Scientist: A tryptophan sits among the strands of our target, the RNase H domain of the HIV-1 Gag-Pol polyprotein. What does a nanobody need to bind the surface around it?

Target: IIGAETFYVDGAANRETKLGKAGYVTDRGRQKVVSLTDTTNQKTELQAIHLALQDSGLEVNIVTDSQYALGIIQAQPDKSESELVSQIIEQLIKKEKVYLAWVPAHKGIGGNEQVDRLVSTGIR

Starting nanobody: EVQLVESGGGVVQPGGSLRLSCAASGFTLSDYIMYWYRQAAGIERELIASIDFDGSTEYVDSVKGRFTISRDNSENTMYLQMNSLRAEDTGLYYCAKTASAGTPGVVFPLSGKAVWGQGTLVTVSS

This is the structural model for those sequences.
């Protein structure tokens, strides 16, 4: 979406400690990282998308390297027992337009590499 | 018309193997990120595996190392090879394509619905 802020989102979790981080960087210089407990890599990826939706305007571009997050959100299950997925869907309904794009991880995509470093620090 | 038809399900013993097929018509499989989901009784559908348009795959932790997603572009068919099956793998298995046409991304609100097959039943009996 031309003119909308672009959020590069990512998450990381340590399998042994179950501690993780989720966060974003944007093409307008914004960034956020939150710490998570009792989490997984997959949950941190979803949490990062949720943060981007919470902090963005009515039109937004979100870039993820998670095929899992893209698939779960597109499926929009009839009834989700996951609170996080339900919160994401509630945010999507409030927007006018959201472009959720997938890119391969670790392929030199600048914003994706920046957010990967932020969420990986102290976790991996 | 876009259609997905799953096949290859059946009853197997724990530790056994099955290969599921997802035959696609009305679109080119390799132009989309394609997904396998499963649904056990009383549980919502669970995404388990995906393959993108250049062949890169992802799996959820519960199936990683046991299941392999692949495709045959000449037959426009996606496969799920399931090894070391467990009782918890019992369920109805679906393939799906993204609701949006032809790109690595999705625009919300969706202009269409994700396309699903009818599913193929896998029972791992112990």

Colleague: Everything said here about structures and binding comes from computed predictions, with nothing measured. Numbering runs sequentially along each chain, without an antibody scheme.

Scientist: What does changing the binder's glutamate 58 to leucine do, in the CDR2 loop?

Colleague: It is predicted to be neutral. Neither this design nor the start can be placed reliably on the target, so there are no contacts to compare. Glu58 stays.

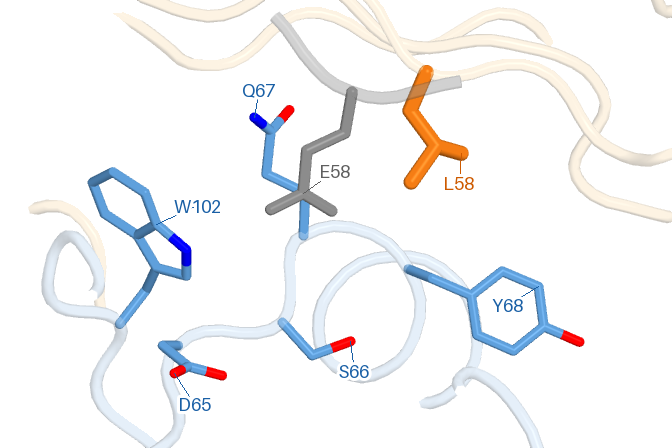
Glutamate 58 to leucine, with the old side chain gray, the new one orange, and target residues including Gln67, Tyr68 and Trp102 blue. Each close-up shows one of several predicted models, with close polar atoms joined by dashes; some don't hold up in repeat predictions, and the text doesn't count them.

Scientist: And proline 104 to alanine, in CDR3?

Colleague: Predicted affinity is higher, making this the best design so far. The binder now has a credible position, with Ala104 against target Trp102 and their backbones hydrogen-bonded. Proline restricts the backbone and lacks an amide hydrogen, so removing it may let the loop fit.

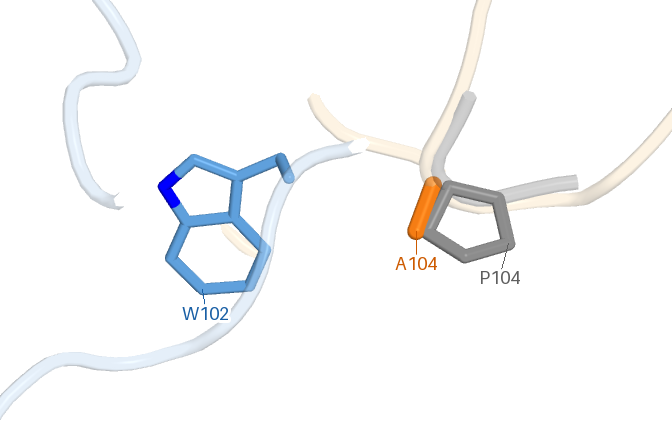
Proline 104 to alanine, beside target Trp102.

Scientist: What about phenylalanine 53 to proline in CDR2, with alanine 101 to glycine in CDR3?

Colleague: The pair is predicted to be slightly beneficial, and both carry forward. Pro53 gives up most of phenylalanine's contact with target Trp102, while Gly101 brushes target Tyr99. The backbone of binder Ile51 gains a hydrogen bond to target Gln67. Neither mutation can be credited alone.

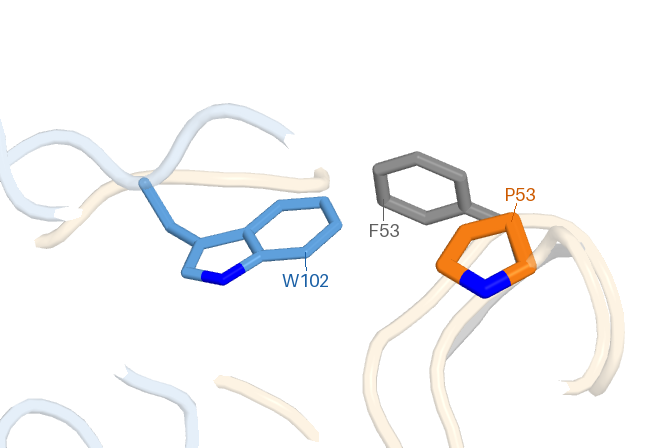
Phenylalanine 53 to proline, beside target Trp102.

Scientist: Tyrosine 59 to histidine, in CDR2?

Colleague: Predicted affinity is about the same, so tyrosine stays. Both residues bond to target Gln42 through their backbone, which may explain why the ring matters little.

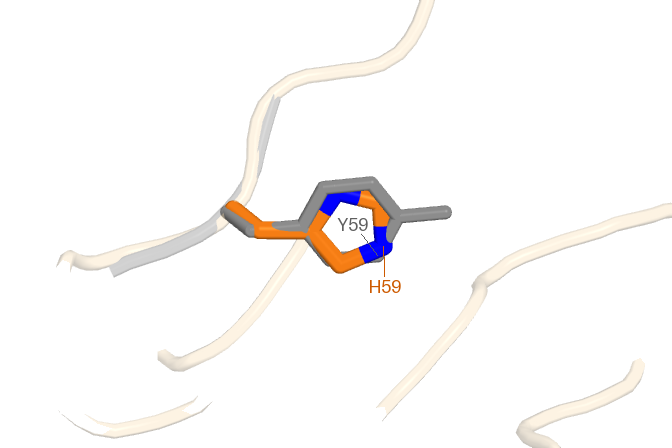
Tyrosine 59 to histidine, with no target residue near enough to draw.

Scientist: Serine 56 to leucine, in the same loop?

Colleague: It is predicted to be neutral and is not kept. The backbone bond to target Gln67 survives. Binder Asp61 gains a salt bridge with target Arg15, perhaps offsetting hydrogen bonds lost elsewhere to target Gln67 and Tyr68.

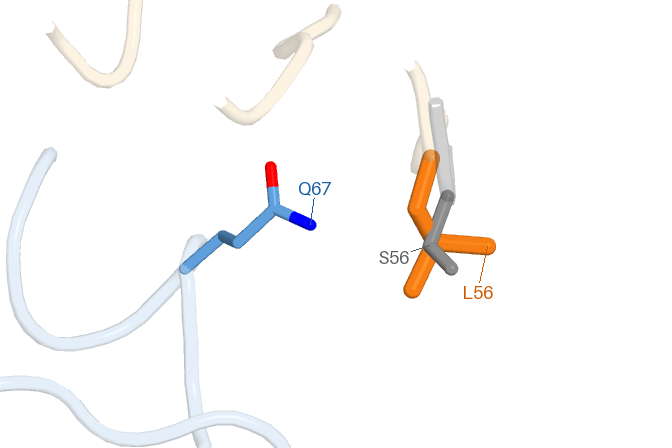
Serine 56 to leucine, beside target Gln67.

Scientist: How about threonine 57 to histidine in CDR2, with leucine 110 to serine in CDR3?

Colleague: They are predicted to be tolerated, without gain, so neither is adopted. Either residue at 57 only grazes target Gln67, and Ser110 loses just the faint contact leucine has with target Gln74 and Gln76.

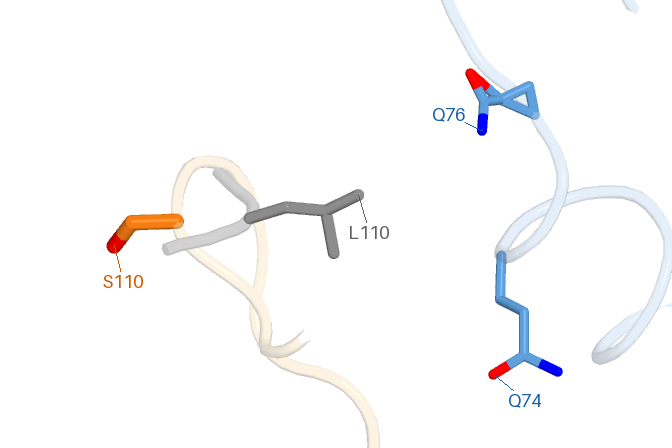
Leucine 110 to serine, near target Gln74 and Gln76.

Scientist: Tyrosine 35 to glutamine, in CDR1?

Colleague: That is predicted to be severely damaging. Binder Tyr35 lies against target Gly71 and hydrogen-bonds to the backbone of target Gln67 and Gly71. With glutamine, the binder has no reliable placement. Glycine leaves the helix surface open to a flat ring, and glutamine probably cannot cover it. Tyrosine stays.

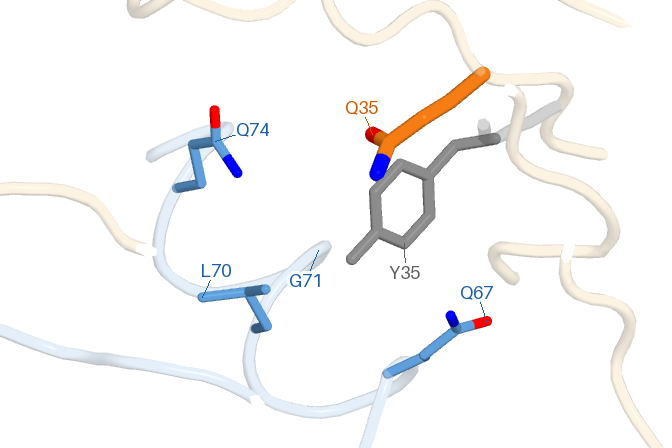
Tyrosine 35 to glutamine, with target Gln67, Leu70, Gly71 and Gln74.

Scientist: Phenylalanine 108 to tryptophan and proline 109 to aspartate, in CDR3?

Colleague: Predicted affinity hardly moves, and neither is kept. Like phenylalanine, Trp108 contacts target Ile73, Leu92 and Val98 and pairs with the Val98 backbone. Asp109 loses only a marginal contact with target Glu96.

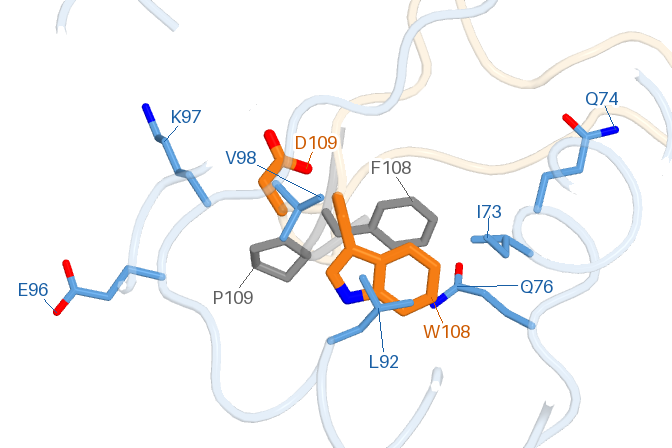
Phenylalanine 108 to tryptophan and proline 109 to aspartate, with target residues including Ile73, Leu92, Glu96 and Val98.

Scientist: What of aspartate 52 to alanine in CDR2, with valine 107 to tryptophan in CDR3?

Colleague: Together they are predicted to be advantageous, giving the best design so far. Ala52 retains contact with target Trp102 and adds target Gln67, to which binder Ser56 gains a hydrogen bond. Trp107 keeps valine's contacts with target Lys97 and Tyr99 and also reaches Ile1. Removing a charge beside an aromatic ring may help, but this design cannot separate the two effects.

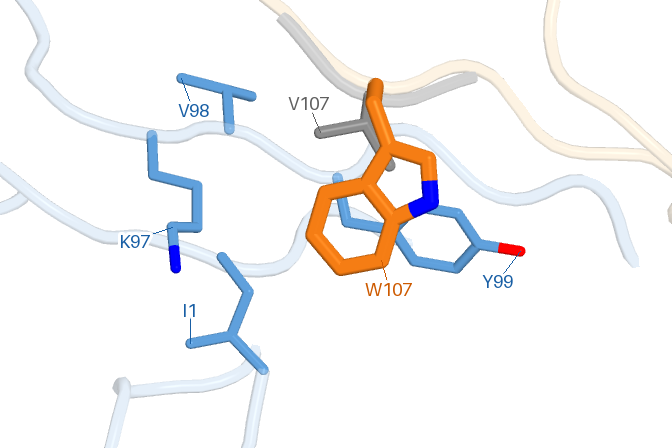
Valine 107 to tryptophan, with target Ile1, Lys97, Val98 and Tyr99.

Scientist: Isoleucine 33 to valine in CDR1, with threonine 98 to isoleucine in CDR3?

Colleague: Predicted affinity is lower, so both are dropped. The shorter Val33 still meets target Gln67 but no longer reaches Trp102. Ile98 sits more firmly against target Leu70 and Gln74, yet binder Lys97 and Val106 lose contacts with that glutamine. Either mutation could be responsible.

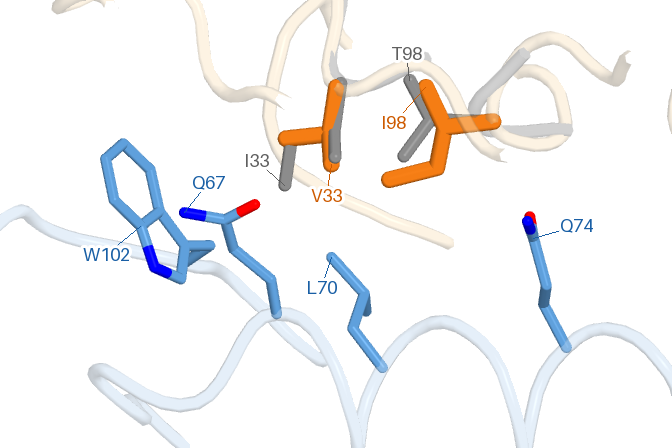
Isoleucine 33 to valine and threonine 98 to isoleucine, with target Gln67, Leu70, Gln74 and Trp102.

Scientist: And tryptophan 107 to valine, with alanine 114 to leucine, both in CDR3?

Colleague: This design is predicted to be beneficial and becomes the best so far. Where alanine makes no lasting contact, Leu114 rests on target Gln74 and Ala75 and bonds backbone to backbone with Gln74. The restored Val107 loses most of tryptophan's contacts, and binder Ala104 leaves target Trp102. The new helix contacts plausibly outweigh those losses, though the mutations are not separated.

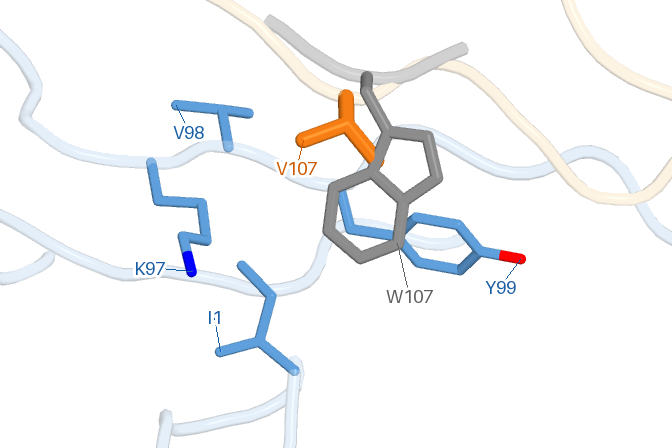
Tryptophan 107 to valine, with target Ile1, Lys97, Val98 and Tyr99.

Scientist: Phenylalanine 108 to isoleucine?

Colleague: Predicted affinity is higher, and isoleucine carries forward. It preserves the backbone pairing with target Val98, while trading side-chain contacts with target Gln76, Leu92 and Val98 for Leu100. Binder Val107 also regains target Lys97. A compact, branched side chain may suit this strand better than either aromatic ring.

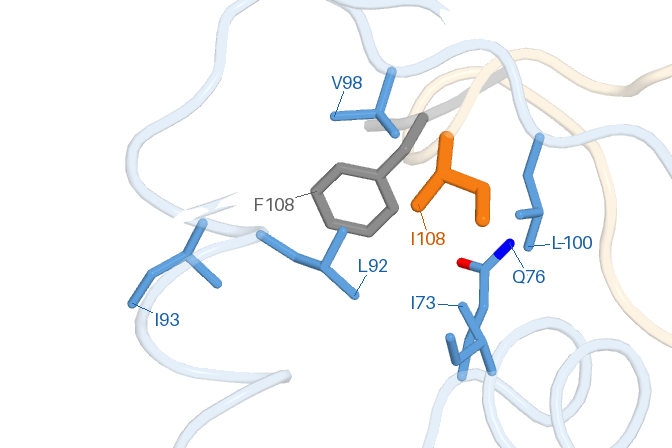
Phenylalanine 108 to isoleucine, with target residues including Gln76, Leu92, Val98 and Leu100.

Scientist: Serine 50 to glutamate and tyrosine 59 to phenylalanine, in CDR2?

Colleague: The pair is predicted to be strongly deleterious and is discarded. Binder Ser50 nestles against target Gln67 and hydrogen-bonds to it, whereas the mutated binder has no dependable placement. Since position 59 tolerates histidine, the longer, charged glutamate is the likelier cause, though that is an inference.

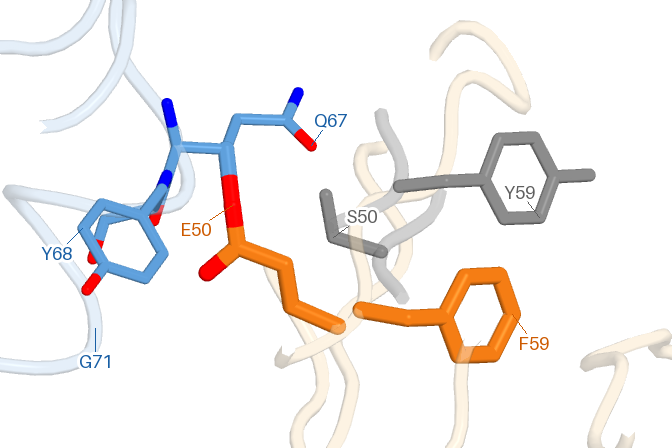
Serine 50 to glutamate and tyrosine 59 to phenylalanine, with target Gln67, Tyr68 and Gly71.

Scientist: Alanine 99 to asparagine, in CDR3?

Colleague: It is predicted to be neutral, so alanine stays. Asparagine loses alanine's backbone bond to target Gln74, but binder Thr98 gains a hydrogen bond there, possibly compensating.

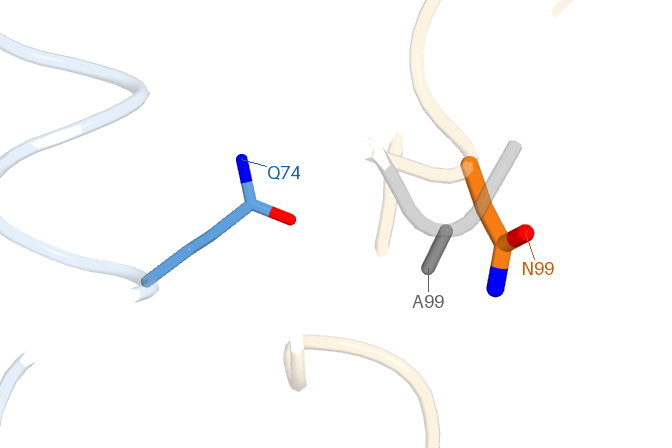
Alanine 99 to asparagine, beside target Gln74.

Scientist: Serine 111 to arginine with leucine 114 to proline, in the same loop?

Colleague: Predicted affinity is essentially unchanged, and neither is adopted. Arg111 loses serine's backbone bond to target Gln76, and Pro114 only skims target Gln74 and Ala75. New contacts from binder Tyr35 and Tyr37 to the helix may make up the difference.

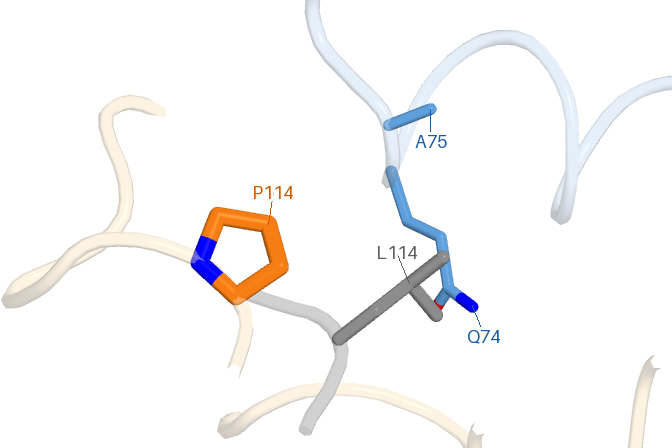
Leucine 114 to proline near target Gln74 and Ala75, with the old binder overlaid on the new pose.

Scientist: Tyrosine 59 to serine?

Colleague: Serine is predicted to be tolerated, without advantage, so tyrosine remains. The backbone bond to target Gln42 persists even without a ring, again suggesting that this side chain matters little.

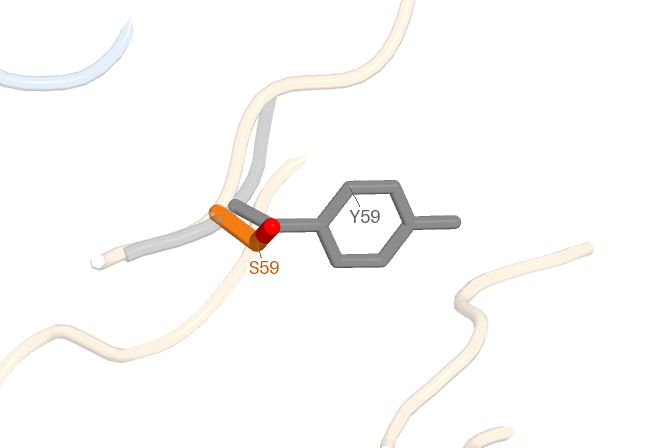
Tyrosine 59 to serine, with no target residue near enough to draw.

Scientist: Alanine 104 to glycine with serine 111 to asparagine?

Colleague: They are predicted to be neutral and are not kept. By now binder Ala104 only brushes target Tyr99, and glycine's contacts are similarly light. Asn111 loses the bond to target Gln76, while hydrogen bonds to target Gln74 and Ser80 appear elsewhere.

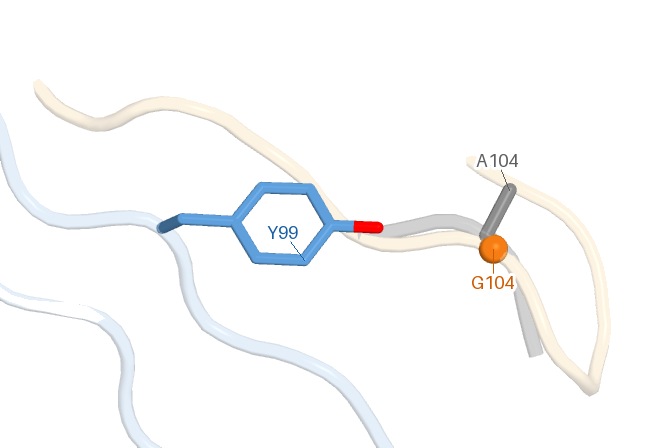
Alanine 104 to glycine, near target Tyr99.

Scientist: And serine 111 to asparagine with leucine 114 to proline?

Colleague: Predicted affinity is lower, so both are dropped. Their backbone bonds to target Gln76 and Gln74 disappear, although Pro114 still touches Gln74. Each mutation is tolerated in another pairing, and the arginine design loses the same bonds, so the contacts do not fully explain this.

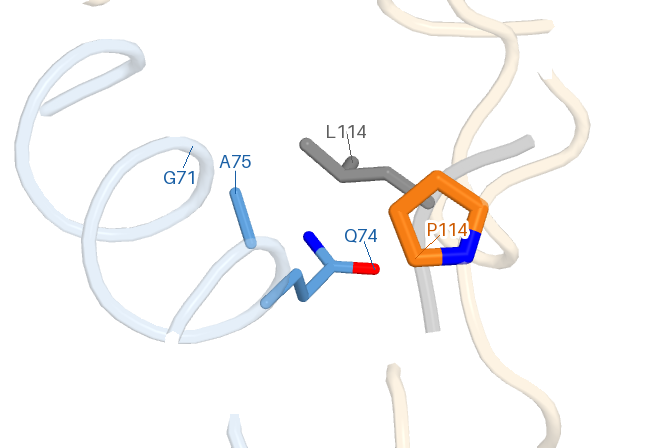
Leucine 114 to proline, with target Gly71, Gln74 and Ala75.

Scientist: Which design is best overall?

Colleague: The one that differs from the start by Ala52, Pro53, Gly101, Ala104, Ile108 and Leu114. Its predicted affinity is far higher, with moderate confidence in the modelled interface.

Final nanobody: EVQLVESGGGVVQPGGSLRLSCAASGFTLSDYIMYWYRQAAGIERELIASIAPDGSTEYVDSVKGRFTISRDNSENTMYLQMNSLRAEDTGLYYCAKTASGGTAGVVIPLSGKLVWGQGTLVTVSS

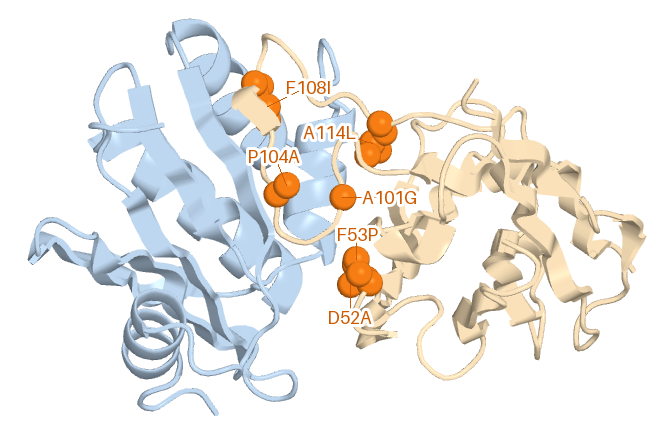
The final complex, with the target pale blue, the binder pale orange and side chains that differ from the start as orange spheres.

Scientist: So what does this target want from a binder?

Colleague: The predictions favor a close fit to the target helix around Gln67 and Gly71, using the binder's aromatic Tyr35 and small, polar Ser50. Nonpolar binder Ile33 and Ala52 span target Gln67 and Trp102. In CDR3, they favor backbone pairing with target Val98 and Leu100, a branched hydrophobic residue at 108, and leucine at 114 against target Gln74 and Ala75. Binder position 59 bonds through its backbone and accepts varied side chains.

They argue against glutamine at binder position 35 and proline at 104. On evidence from pairs only, they also disfavor binder Glu50 with Phe59, Val33 with Ile98, and Asn111 with Pro114.